A cysteine that helps hold the catalytic metal in peptide deformylases sits in a loop of the site studied here. The target was the enzyme from Jeotgalibacillus, and the binder was a 77-residue minibinder. Structures and outcomes all came from computation, so nothing said about binding reflects an experiment.

Target sequence: MNKFEIVKHPDEKLEQPCTKVTVFDQKLHNTLDQLFDLMMEHDGIGIAAPQAGITERIAIVYLDDETGIIEMMNPEIRLISGEETDVEGCLSFPGIFGEVPRTDLIELTAQDRNGKTFVMQADGYLSRAIQHEADHLDGVLFTSKVTRFIKEEELEALEEETT

Starting binder: MKLSKEEVLKKLDEYLDELKEEYSEGFTEEDDEEASEKIKDFLEEYGYYDSYVQRFASFRLRQYFRLKGLGFGPPRY

The binder's third helix lay across target F36, M40 and Y62, with acidic D37, D43 and D65 around them. Its C-terminal tail ran past target I45, G89 and F97. Each mutant was made from, and compared with, the best design so far, called the reference.

## Mutant 1: Y52G

The likely effect of Y52G was that binding got neither stronger nor weaker. In helix 3, the tyrosine had rested against target D37 and M40, whereas glycine made no lasting contact. Losing the whole side chain cost so little that this packing was probably peripheral. The starting design remained the reference.

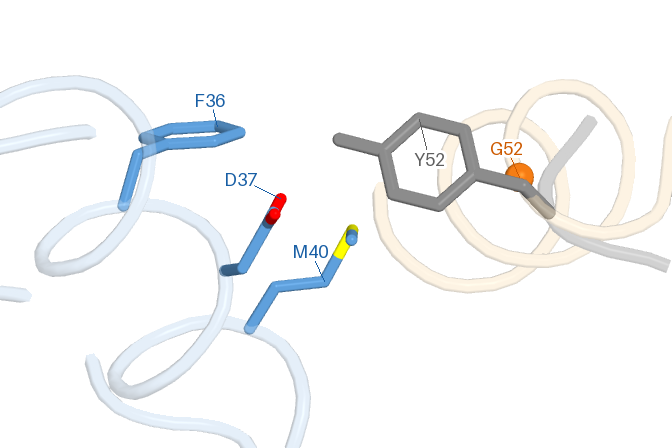
Y52G near target F36, D37 and M40, with the old side chain gray, the new residue orange and the target's residues blue. Here and below, any dashes link polar atoms that lie close in one sampled model; a bond that most other predictions lack is treated as absent in the text.

## Mutant 2: R76P

Predicted binding with R76P held. This tail arginine had lain against target L91 and F97 and formed a backbone hydrogen bond with target I45. Proline, which has no amide hydrogen to donate, kept only packing against I45. The contacts did not explain why these losses were tolerated, and the change was not kept.

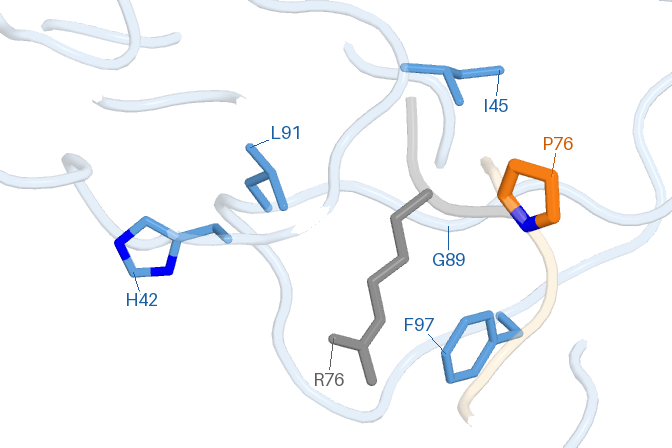
R76P with target H42, I45, G89, L91 and F97.

## Mutant 3: R60Y and R66E

With R60Y and R66E, the binder was expected to bind far less tightly. These helix 3 arginines had formed salt bridges with target D65 and D43, respectively. The mutant could not be placed reliably on the target, so its contacts were unknown. Removing positive charge and adding negative charge beside an acidic surface was a plausible cause, though neither change could be singled out. Both were dropped.

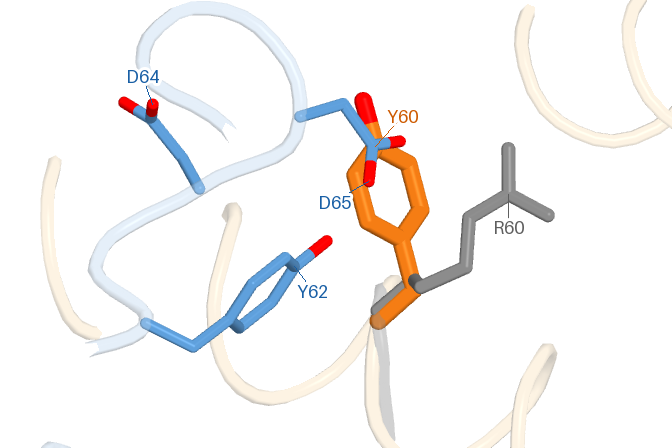
R60Y, with the mutant laid onto the earlier design's pose, near target Y62, D64 and D65.

## Mutant 4: F56R and F72K

F56R and F72K together kept modelled binding level with the reference. In helix 3, arginine covered target F36 and M40 as phenylalanine had, presumably using the nonpolar stretch of its side chain. Binder position 72, in the tail, had no stable contact before or after. Neither change was carried forward.

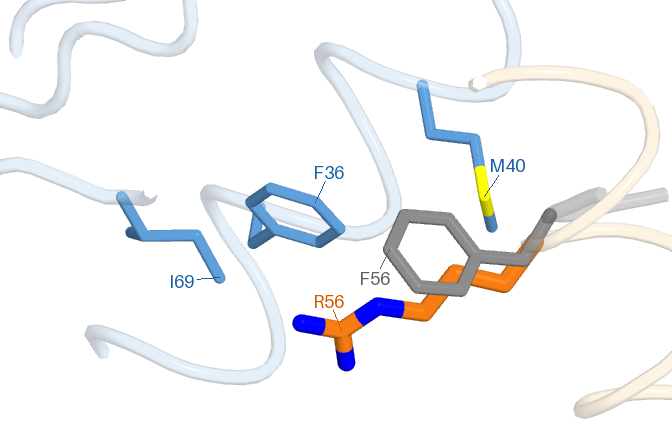
F56R with target F36, M40 and I69.

## Mutant 5: F56I

F56I left predicted binding to the target essentially unchanged. The smaller, branched isoleucine still touched target M40 but no longer reached F36. Like the arginine before it, this suggested that the patch did not require an aromatic ring at binder position 56. The reference stayed as it was.

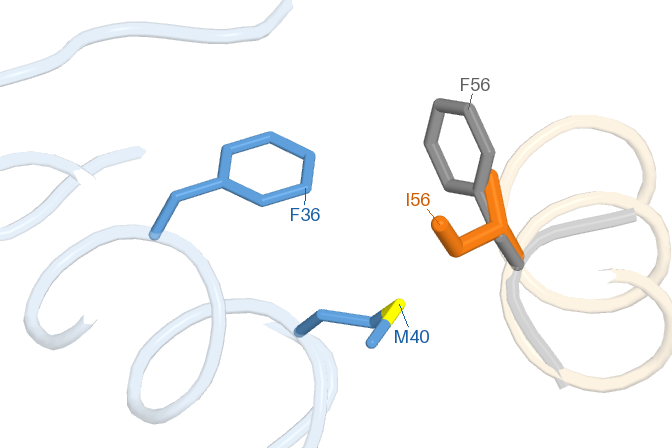
F56I with target F36 and M40.

## Mutant 6: P74F

The likely effect of P74F was that binding got stronger. The tail proline had touched only target F97. Phenylalanine kept that contact and extended to L155, L158 and E159 in a target helix. Covering these leucines with a large nonpolar ring probably accounted for the gain. This mutant became the reference.

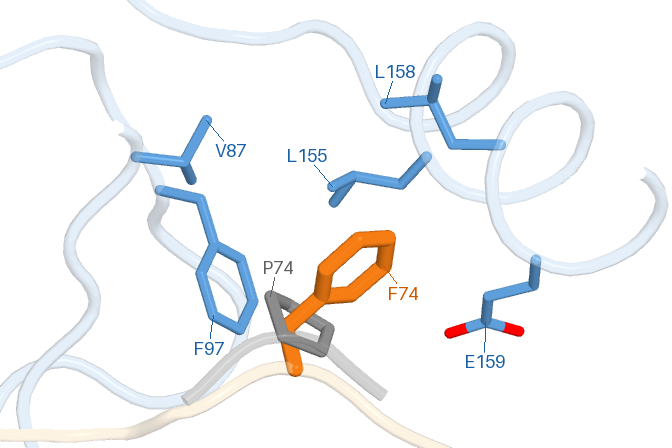
P74F with target V87, F97, L155, L158 and E159.

## Mutant 7: Q63E and F74L

Computed binding with Q63E and F74L worsened. Binder Q63, in helix 3, had hydrogen-bonded to the backbone of target Y62. Glutamate lost that bond and brought a negative charge close to target D43. In the tail, leucine retained target F97 but fell short of L155, L158 and E159. Either change could have caused the decline, and both were discarded.

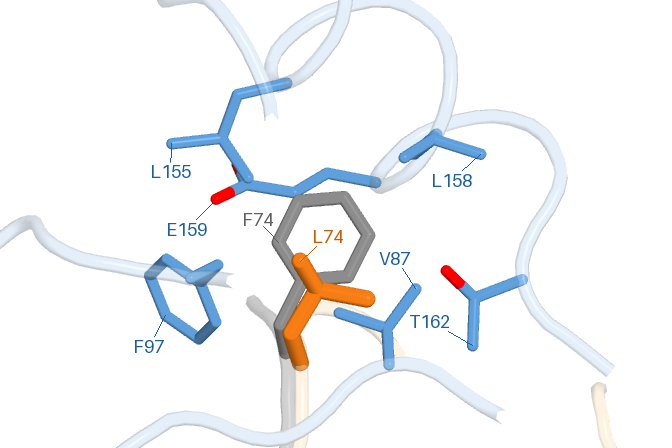
F74L with target V87, F97, L155, L158, E159 and T162.

## Mutant 8: F59W

With F59W, the binder was expected to bind about as tightly. The helix 3 phenylalanine had sat against target M39, M40, D43 and Y62. Tryptophan kept these, reached G44 and I45, and hydrogen-bonded to the G44 backbone. Elsewhere, binder K20 lost a salt bridge with target D65 and binder R60 lost packing, which may have offset the gains. F59 was retained.

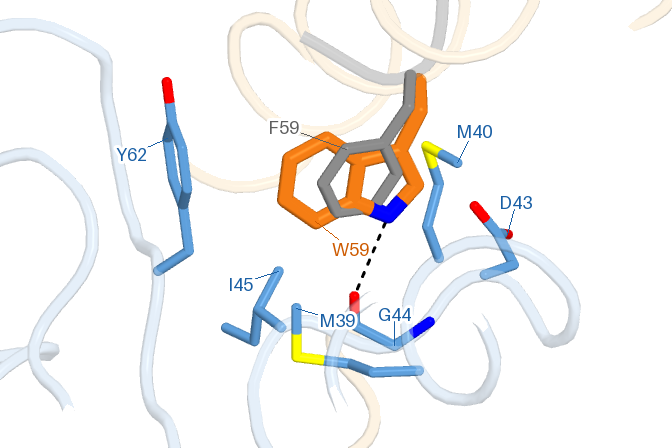
F59W with target M39, M40, D43, G44, I45 and Y62.

## Mutant 9: E25G and Q63E

E25G with Q63E put predicted binding far below the reference. Binder loop position 25 had no persistent target contact in either form. E63 again lost the bond to the target Y62 backbone and sat near target D43, while binder R66 lost its salt bridge to that aspartate. Repulsion was a likely cause, since both mutants carrying Q63E declined, although glycine may also have loosened the binder. Neither change was kept.

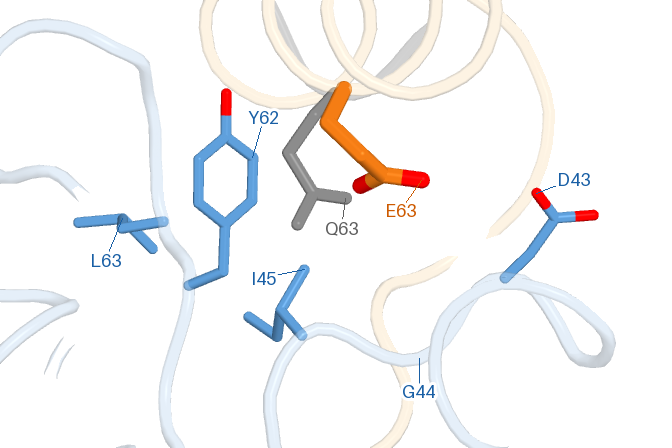
Q63E with target D43, G44, I45, Y62 and L63.

## Mutant 10: R62H and G69T

R62H and G69T weakened modelled binding to the target. In helix 3, binder R62 had formed a salt bridge with target D43, and the mostly neutral histidine offered only a hydrogen bond. Binder G69, in a loop, had grazed target T162, while threonine found no regular partner. The lost charge pair seemed the likelier cause, but it was not tested separately. The reference stood.

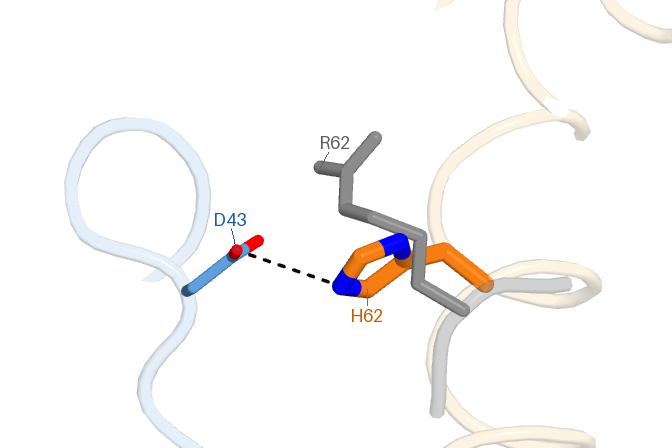
R62H with target D43.

## Mutant 11: Q63Y

The likely effect of Q63Y was that binding got much weaker. Tyrosine gave up the glutamine's bond to the target Y62 backbone, but it packed against target D43, G44, I45 and Y62 and hydrogen-bonded to the backbone of the first three. Those richer contacts did not explain the result. The ring may have displaced its neighbors, since binder F59 lost contact with target D43 and binder Y52 lost a hydrogen bond to target D37. Q63 stayed.

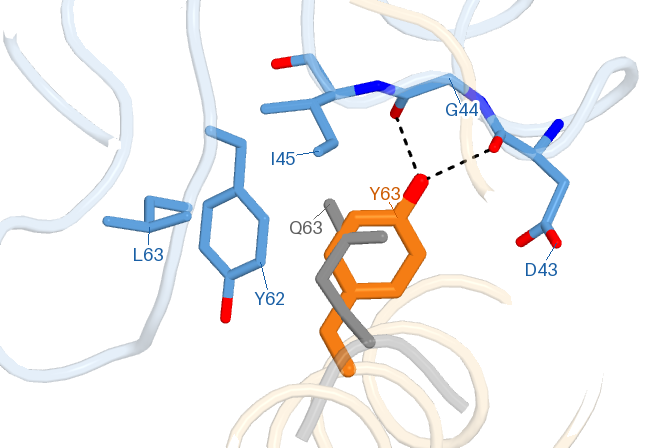
Q63Y with target D43, G44, I45, Y62 and L63.

## Mutant 12: R60F and F74W

Predicted binding with R60F and F74W worsened sharply. Phenylalanine at binder position 60 still touched target Y62 but could not replace the salt bridge to target D65. Tryptophan kept all of F74's partners and added target V87. The contacts pointed toward the lost arginine, as in mutant 3, although a poor fit of the bulkier tryptophan could not be excluded. Both changes were dropped.

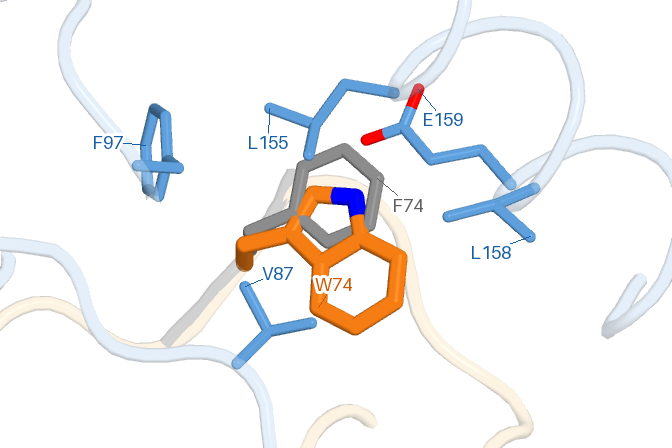
F74W with target V87, F97, L155, L158 and E159.

## Mutant 13: R62D

With R62D, the binder was expected to bind far less tightly. The salt bridge to target D43 gave way to a pair of neighboring carboxylates, and no other contact changed. This was the cleanest evidence that D43 favored a positive partner at binder position 62, and it agreed with the milder decline of the histidine mutant. The arginine was retained.

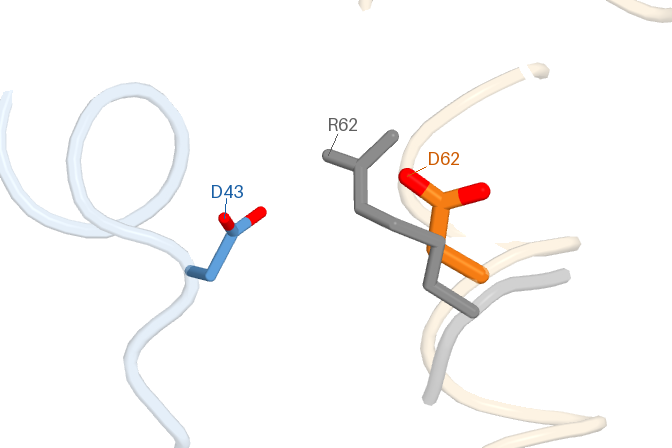
R62D with target D43.

## Mutant 14: L67M and R76I

L67M with R76I raised computed binding above the reference. In helix 3, leucine had touched only target L63, while the longer methionine also reached D64 and Y125. In the tail, isoleucine lost the arginine's hydrogen bond to the target H42 backbone. It kept the backbone pairing with target I45 and the packing on G89, L91 and F97, and added C90. Better nonpolar packing at either position could have supplied the gain. This mutant became the reference.

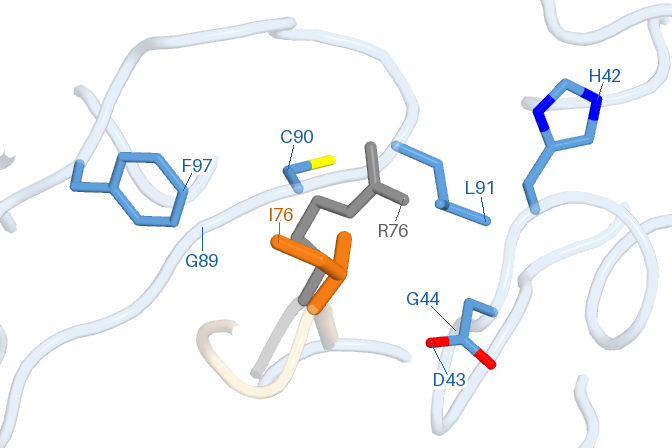
R76I with target H42, D43, G44, G89, C90, L91 and F97.

## Mutant 15: R66S and I76L

R66S and I76L weakened predicted binding to the target. Serine, short and uncharged, lost the arginine's salt bridge with target D43 and made no replacement contact. Leucine preserved most of the isoleucine's interactions but missed target C90, and binder Y77 lost a hydrogen bond to target H132. The effects could not be separated, and neither change was kept.

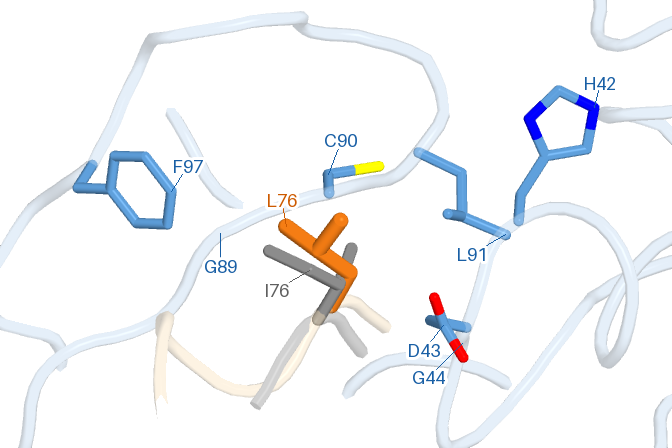
I76L with target H42, D43, G44, G89, C90, L91 and F97.

## Mutant 16: R66K and I76F

The likely effect of R66K and I76F was that binding stayed about the same. Lysine replaced the salt bridge with a hydrogen bond to the target D43 backbone, keeping a positive charge nearby. Phenylalanine matched the isoleucine's contacts, including target C90. Preserving both charge and packing may have been why this pair fared better than the previous one. The reference did not change.

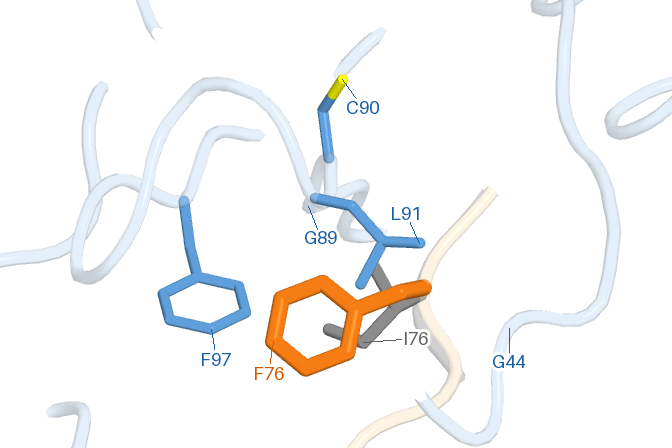
I76F with target G44, G89, C90, L91 and F97.

## Mutant 17: F56L and F59Y

Modelled binding with F56L and F59Y improved. Leucine maintained the contacts with target F36 and M40. Tyrosine traded target M39 for F36, kept M40, D43 and Y62, and hydrogen-bonded to the G44 backbone. Tryptophan had bonded to G44 without a net gain, so that bond alone was not a sufficient explanation. The two side chains may simply have fitted better together. Both changes were kept.

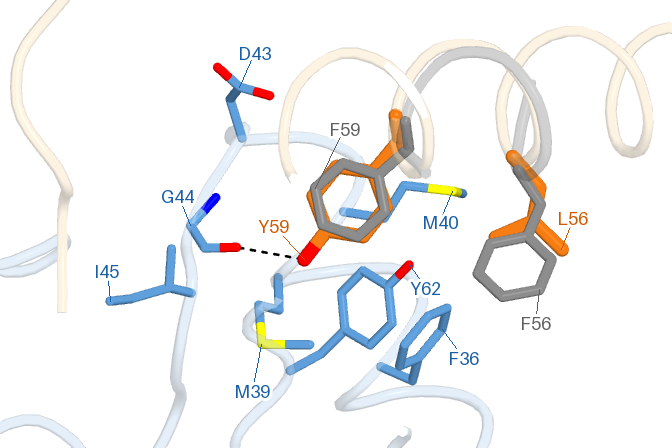
F59Y and F56L with target F36, M39, M40, D43, G44, I45 and Y62.

## What the predictions favored

The last mutant was the best overall, with a confidently modelled interface and far better predicted binding than the start. It carried F56L, F59Y, L67M, P74F and R76I.

Final binder: MKLSKEEVLKKLDEYLDELKEEYSEGFTEEDDEEASEKIKDFLEEYGYYDSYVQRLASYRLRQYFRMKGLGFGFPIY

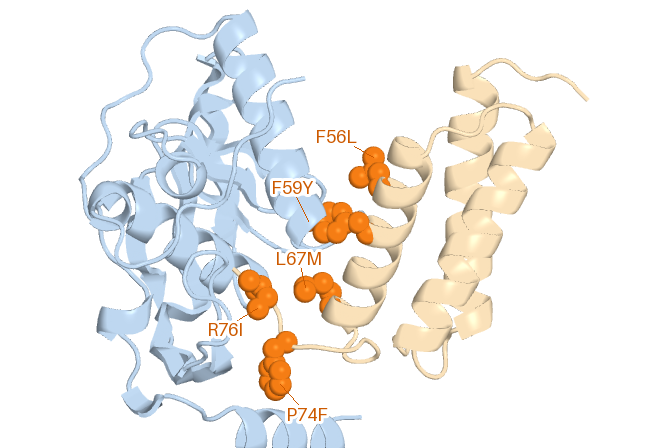
The whole final complex, with the target pale blue, the binder pale orange and side chains that differ from the start as orange spheres.

Along helix 3, the predictions favored positive charge at binder positions 60, 62 and 66, facing target D65 and D43, with the firmest evidence at 62. They also favored glutamine at 63 against the target backbone, an aromatic ring at 59 over target M40 and Y62, and, as parts of paired changes, leucine at 56 and methionine at 67. Positions 52 and 56 tolerated substitution.

In the tail, the clearest predicted gain came from phenylalanine at 74, spanning target F97, L155 and L158. Position 76 accepted varied side chains, with isoleucine against target C90 and L91 in the best design. Binder Y77 lay against target I45, E88, R128, A129 and H132 but was never varied. The predictions argued against acidic residues near target D43, tyrosine at binder position 63, and exchanging the helix's interface arginines for uncharged side chains.